Our target is PhaE, a poly(3-hydroxyalkanoate) polymerase subunit from Candidatus Methylumidiphilus alinenensis, or possibly one domain of it: MDKGLEFFDAWAKTQKEFLETSINTQETFRAHWLDSMKKSQESFLSTTGAVDNPHTKEILKLFNAWIGTMINTSELFNGEFVKLQKSWGQTLENQIEQSKEMTKVFSAYIEKAGTK

Our starting design is a 63-residue minibinder: DFRKEAFRIFFEFLLNRHERFFEREFREKYGKSGFSPFLRAVFRAYLFHVRFTFYPYLKEFLA

The predicted pose of the binder on its target:
Amino acid sequence: MDKGLEFFDAWAKTQKEFLETSINTQETFRAHWLDSMKKSQESFLSTTGAVDNPHTKEILKLFNAWIGTMINTSELFNGEFVKLQKSWGQTLENQIEQSKEMTKVFSAYIEKAGTK
Amino acid sequence: DFRKEAFRIFFEFLLNRHERFFEREFREKYGKSGFSPFLRAVFRAYLFHVRFTFYPYLKEFLA
């Protein structure tokens, strides 16, 4: 195997590892954010149950509905982001495979040109 | 020596091709869709990492 192909393969593995780590970190952050929002909503509902003032209780109810909408919207976006991340990883693998084939062809061509 | 120069030009071509393809793919699939700031940040970090690491690797392998 040619040194050019070895160089490219080593570099490509580094890019795959970096991309996977970055995506996993982002997924962990999103999961923690959603969990934090759900816990805040649960705490808010407990507080609403303890409120005696009917006017204040109605305002808190509307605010809770708004929080619920934000959580549902965030869950939908999270689903779309998982799809995008999978597509991104697949694109990287395809590009690496194509580049490996191009490197093989180029290396063979250069070897022929250099030995003549 | 012409082999080193030929490989340098070829790998720079591959790097630019890779970056252009990813930029186009990102824009076409994710440009106007509601994607998170975090995914955009991951994409930018990836492209920066690609370029920042490429030339030191290339220099070591061709030296």

The site is helical and rich in aromatic residues. The binder's first helix runs along the target from Leu84 to Gly114, also reaching target Phe7, Phe8 and Trp11. Its second helix lies against target Phe7, Trp11, Phe18 and Trp88. Every structure and outcome here is computed; nothing has been measured.

Each mutant carries a few edits to the best binder so far, which we'll call the template.

## Mutant 1

We begin with R17Y + E25P + Y46V. Binder Arg17 hydrogen-bonds to target Gln95 and Gln98, binder Glu25 touches target Thr91, and binder Tyr46 meets target Phe18 and Trp88. The predicted effect is strongly negative. No reliable binding arrangement emerges. A proline disrupting the first helix is a natural suspect, though all three edits alter contacts.

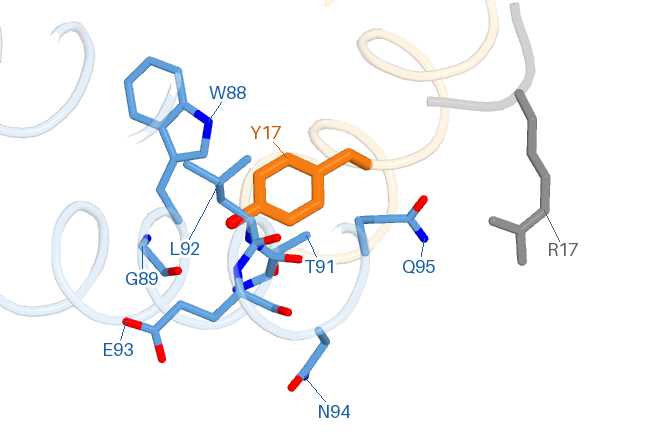
R17Y laid onto the template's pose near target Trp88, Thr91 and Gln95, with the old side chain gray, the new one orange and target residues blue. These views use one predicted model apiece and draw its polar contacts as dashes; the text counts only contacts that most of the models share.

## Mutant 2

Next is R17Y + S36Q + F38S. Binder Arg17 is replaced again, along with binder Ser36 in the loop and Phe38 in the second helix, two residues without steady target contacts. This scores below the template. Its placement is uncertain, but losing arginine's hydrogen bonds could explain the drop.

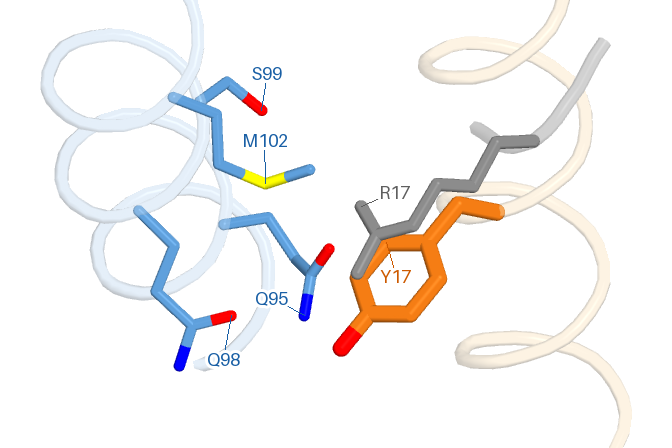
R17Y beside target Gln95, Gln98, Ser99 and Met102.

## Mutant 3

Now take A6W + F10Y + F54N. Binder Ala6 grazes target Phe106 and Ile110, binder Phe10 rests on target Met102, Thr103 and Phe106, and binder Phe54 on target Phe7 and Trp11. Predicted affinity is much lower. The complex is poorly defined; added bulk or polarity at these greasy patches may be responsible.

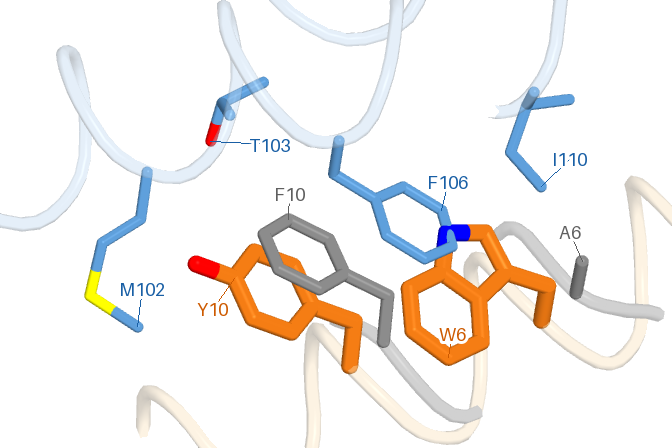
F10Y and A6W laid onto the template's pose, near target Met102, Phe106 and Ile110.

## Mutant 4

F54H + F61M replaces two second-helix rings that touch target Phe7, the first also touching target Trp11. The pair is disfavored by the calculation. Without a dependable structure, we can only infer that this patch prefers nonpolar rings.

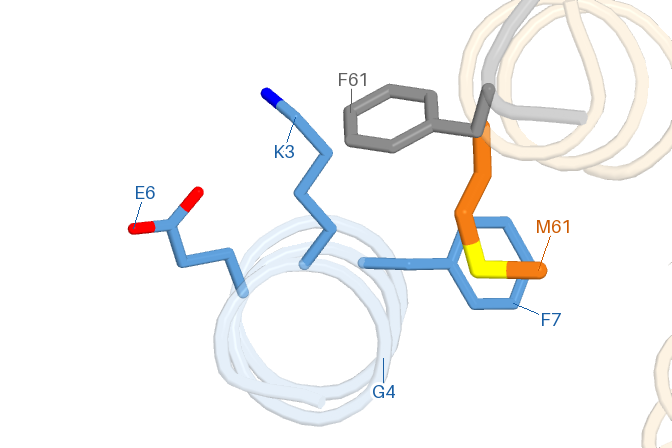
F61M near target Lys3, Gly4 and Phe7.

## Mutant 5

Consider F13R + Y57R + F61Y. Binder Phe13 skims target Met102, and binder Phe61 touches target Phe7. Binder Tyr57 lies on target Phe7 and Trp11 and hydrogen-bonds to target Thr14. The predicted effect is about neutral, so the template stays. Binder Arg57 keeps those same partners, and binder Tyr61 keeps target Phe7 while adding target Lys3 and Gly4. The replacements seem to do much the same jobs.

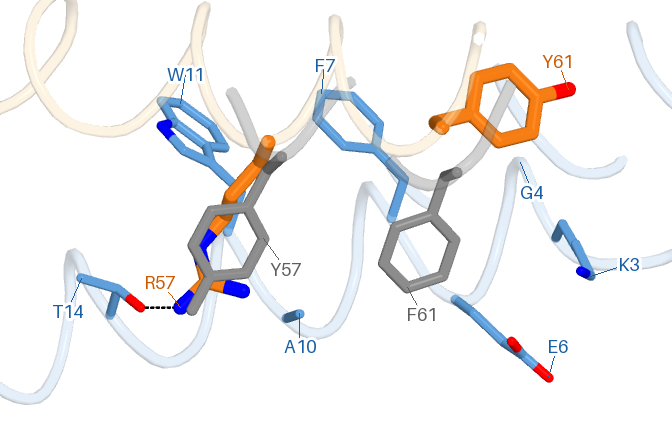
Y57R and F61Y with target Lys3, Phe7, Trp11 and Thr14.

## Mutant 6

In F11L + E25M, we change binder Phe11, nestled among target Gly4, Phe7, Phe8 and Thr103, and binder Glu25, beside target Thr91. Predicted affinity is lower. The new contacts are uncertain, but leucine may fill that aromatic pocket less well.

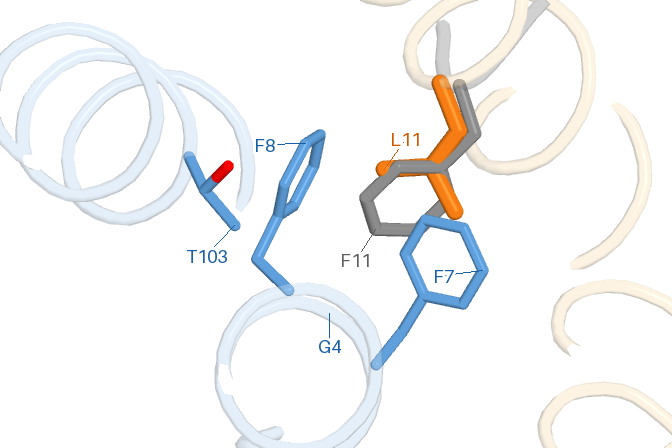
F11L among target Gly4, Phe7, Phe8 and Thr103.

## Mutant 7

R3S + F21Y + Y30W spans the first helix. Binder Arg3 touches target Ile110 and Gly114, binder Phe21 covers target Thr91 and Gln95, and binder Tyr30 touches target Leu84 and hydrogen-bonds to its backbone. The mutant scores about level with the template, which we keep. Binder Ser3 makes little contact, binder Tyr21 retains both partners, and binder Trp30 lies on target Lys83 and Leu84 without the hydrogen bond. Other rings appear acceptable at 21 and 30.

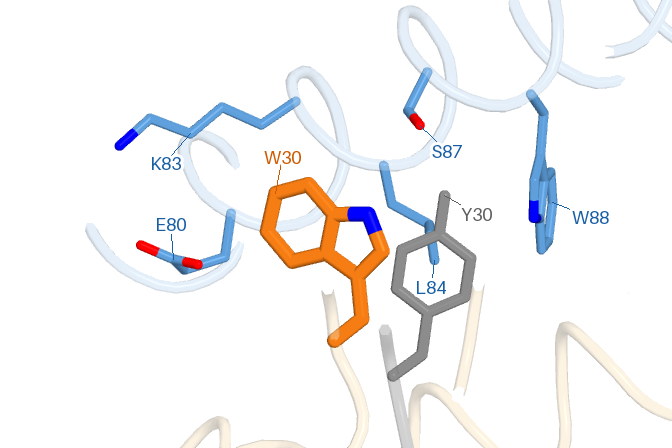
Y30W near target Lys83, Leu84 and Ser87.

## Mutant 8

What about F10L + F11R? These neighboring binder rings together cover target Gly4, Phe7, Phe8, Met102, Thr103 and Phe106. The calculation strongly disfavors the change and cannot place the binder reliably. Shrinking one residue and charging the other probably spoils a hydrophobic core.

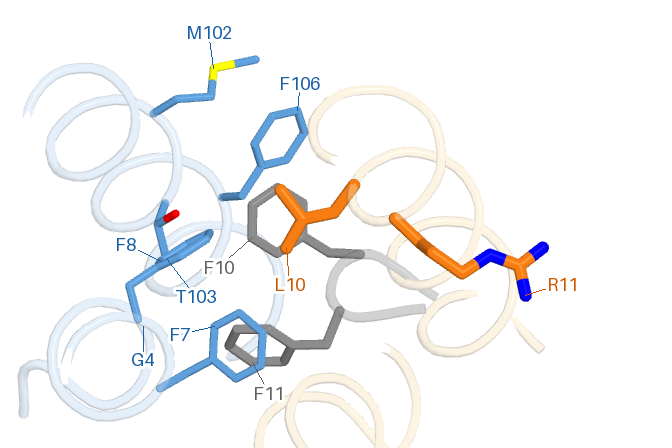
F10L and F11R with target Phe7, Phe8, Met102 and Phe106.

## Mutant 9

Here is R3E + H18I + Y57H. Binder Arg3 touches target Ile110 and Gly114, binder His18 touches target Gln95, and binder Tyr57 meets target Phe7, Trp11 and Thr14. Predicted affinity is much higher, and all three edits enter the template.

Binder Ile18 now reaches target Trp11 as well as Gln95. Binder His57 keeps the hydrogen bond to target Thr14 and fits against target Phe7, Ala10, Trp11 and Thr14, while binder Glu3 retains target Ile110. Closer packing around target Trp11 is a plausible reason, though we cannot credit any single edit.

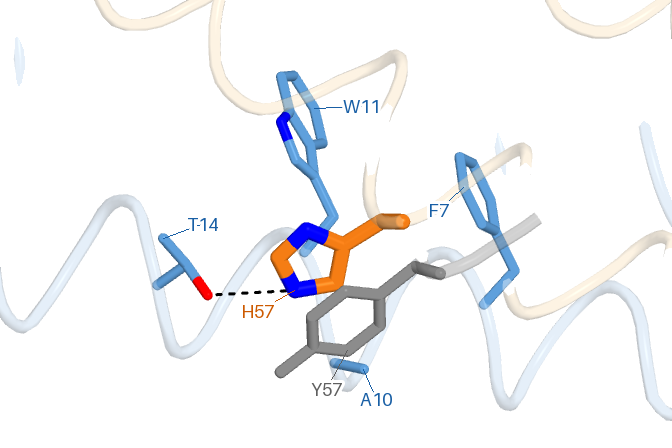
Y57H with target Phe7, Ala10, Trp11 and Thr14.

## Mutant 10

From there we try I18T + F21A + E25N. Binder Ile18 touches target Trp11 and Gln95, binder Phe21 covers target Thr91 and Gln95, and binder Glu25 hydrogen-bonds to target Thr91. This scores far below the template. None of the replacements reaches target Trp11 or Thr91. Binder Asn25 bonds to target Ser87 instead, apparently a poor trade for the lost packing.

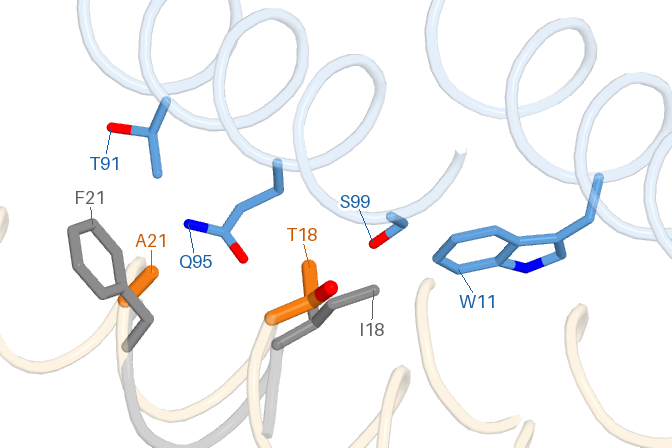
I18T and F21A near target Trp11, Thr91 and Gln95.

## Mutant 11

F7E + V42I + H57Y changes binder Phe7, on target Phe106 and Ser107, and binder Val42, on target Phe81, and restores the tyrosine beside target Trp11. The predicted effect is negative, and large. No clear arrangement survives. Since the starting design accommodates that tyrosine, a charge facing target Phe106 is a likelier cause.

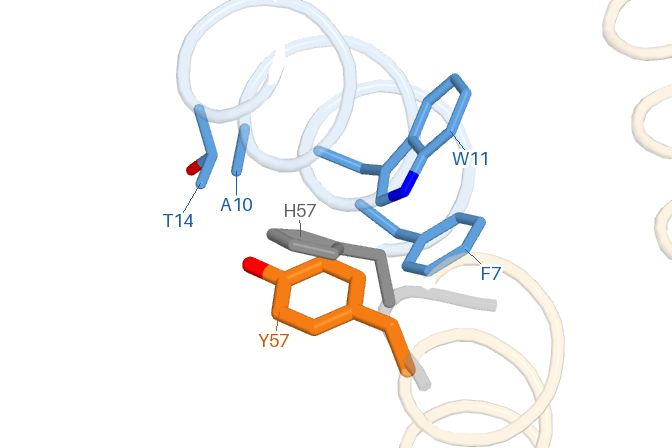
H57Y with target Phe7, Ala10, Trp11 and Thr14.

## Mutant 12

Next comes F7V + F43Q + H49V. Binder Phe7 meets target Phe106 and Ser107, binder Phe43 meets target Trp88, and binder His49 touches target Phe18 and hydrogen-bonds to target Gln15. Predicted affinity is far lower. Binder Gln43 gains a hydrogen bond to target Trp88, but the valines lose target Ser107 and Gln15. Removing three rings probably sacrifices too much contact surface.

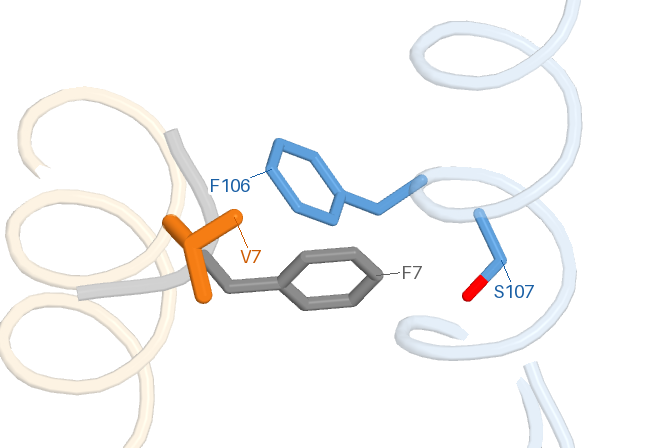
F7V beside target Phe106 and Ser107.

## Mutant 13

Take E3D + L47F + F61L. Binder Glu3 touches target Ile110, binder Leu47 touches target Trp88, and binder Phe61 covers target Lys3, Gly4 and Phe7. The combination is heavily disfavored by the calculation. Binder Asp3 only brushes its partner, binder Phe47 has no stable contact, and binder Leu61 loses target Gly4. Several small losses of fit may add up.

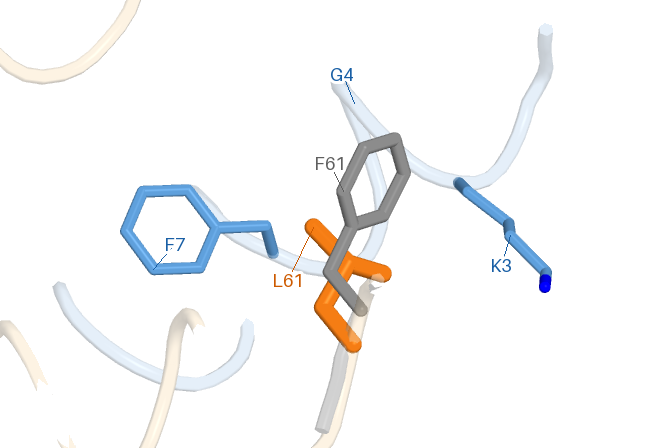
F61L near target Lys3, Gly4 and Phe7.

## Mutant 14

Now for F10M + L14V + F22Y. Binder Phe10 sits on target Met102, Thr103 and Phe106, binder Leu14 on target Phe8, Ser99 and Met102, and binder Phe22 on target Trp88, Thr91 and Leu92. It scores far below the template. We get no trustworthy contacts, but a drop from such mild substitutions suggests that shape matters along this face.

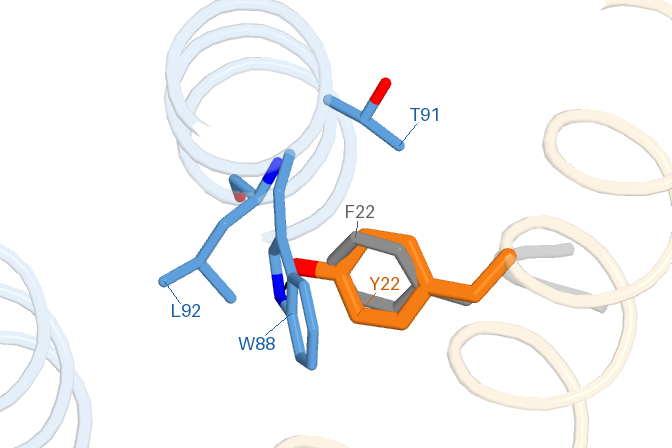
F22Y with target Trp88, Thr91 and Leu92.

## Mutant 15

F7Y + Y30K alters binder Phe7, against target Phe106 and Ser107, and binder Tyr30, which now hydrogen-bonds to the backbone of target Lys83 and Leu84. The predicted effect is negative. Binder Tyr7 keeps target Phe106 and bonds to target Ser107, while binder Lys30 finds no lasting partner. Packing on target Thr91 also falls away, so that end of the helix may have lost an anchor.

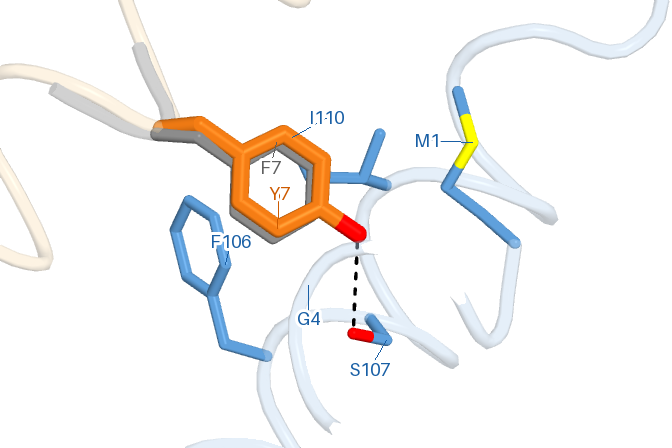
F7Y near target Phe106, Ser107 and Ile110.

## Mutant 16

Consider R17I + K29S + F35Y. Binder Arg17 hydrogen-bonds to target Gln95 and Gln98, and binder Lys29 to target Ser87. In the loop, binder Phe35 touches target Thr73, Leu76, Phe77 and Glu80. Predicted affinity comes out much lower. All three replacements lack steady contacts, which probably explains it, though we cannot separate their shares.

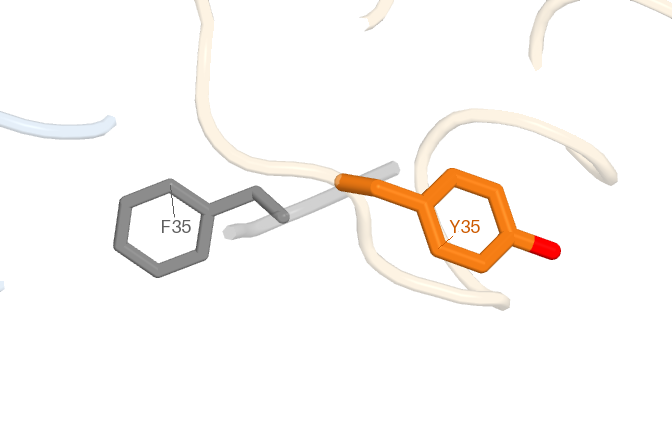
F35Y, with the old binder laid onto the new pose and no target residue close enough to draw.

## Mutant 17

Then we have F7L + I18T + L39V. Binder Phe7 meets target Phe106 and Ser107, binder Ile18 meets target Trp11 and Gln95, and binder Leu39 meets target Phe77, Glu80 and Leu84. The calculation strongly disfavors it. Binder Leu7 loses target Ser107, binder Thr18 again misses target Trp11, and binder Val39 touches only target Phe77 and Phe81. The smaller side chains seem to lack reach.

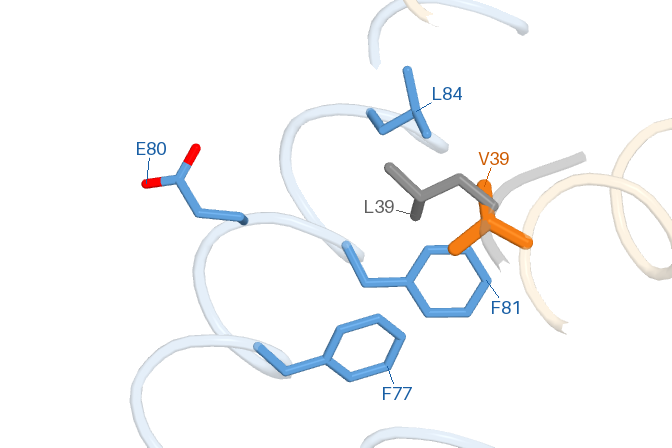
L39V with target Phe77, Glu80, Phe81 and Leu84.

## Mutant 18

What happens with F11D + Y46F? Binder Phe11 touches target Phe7, Phe8 and Thr103. Binder Tyr46 covers a patch including target Phe18 and Trp88, and hydrogen-bonds to target Ser22 and Gln85. The predicted effect is strongly negative. The binder shifts, its Asp11 disengages, and its Phe46 keeps only target Leu19 and Trp88. Both the charge at an aromatic pocket and the missing hydroxyl could contribute.

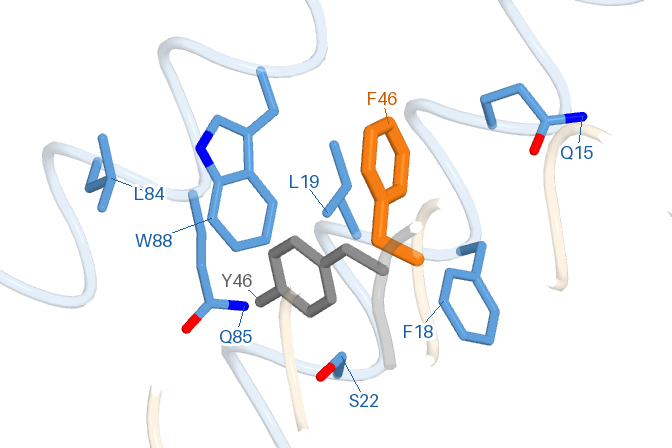
Y46F among target Phe18, Leu19, Ser22, Gln85 and Trp88.

## Mutant 19

L14H + V42A changes binder Leu14, among target Phe8, Ser99 and Met102, and binder Val42, on target Phe81. This scores above the template, and both edits are kept. Binder His14 retains all three partners and adds a hydrogen bond to target Ser99, while binder Ala42 touches target Phe81 and Trp88. Histidine may suit this partly polar pocket, and alanine may let the helix sit closer, but neither is tested alone.

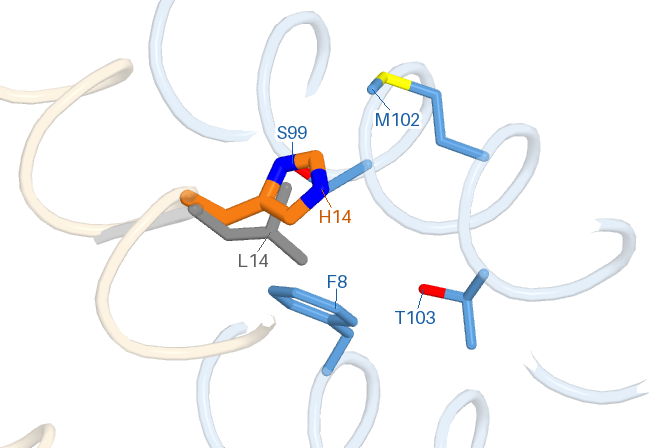
L14H with target Phe8, Ser99, Met102 and Thr103.

## The resulting design

Our best design carries R3E + L14H + H18I + V42A + Y57H, and its predicted affinity is much higher than the start's: DFEKEAFRIFFEFHLNRIERFFEREFREKYGKSGFSPFLRAAFRAYLFHVRFTFYPHLKEFLA

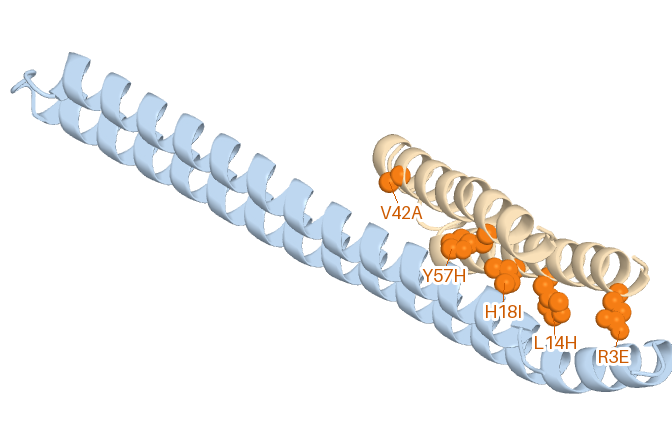
The whole final complex, with the target pale blue, the binder pale orange and side chains that differ from the start as orange spheres.

So what does this target want? Because edits always come in groups, our answer for each position is an inference. The predictions favor an aromatic stripe on the binder's first helix: Phe7, Phe10 and Phe11 against the patch around target Phe8 and Phe106, and rings at binder positions 21, 22 and 30 along target Leu84 to Gln95. Between them, they favor binder Ile18 reaching target Trp11, and binder His14 and Arg17 hydrogen-bonding around target Ser99 and Gln95.

On the second helix, they favor binder Phe43 and Tyr46 against target Trp88, with a small residue at 42. Rings at binder positions 54 and 61 cover target Phe7. Binder position 57 takes a side chain that both packs against target Trp11 and bonds to target Thr14, histidine in our best design.

The predictions argue against charges at binder positions 7 and 11, proline within a helix, and trimming the large contact residues. They favor a new hydrogen bond when the packing around it is preserved.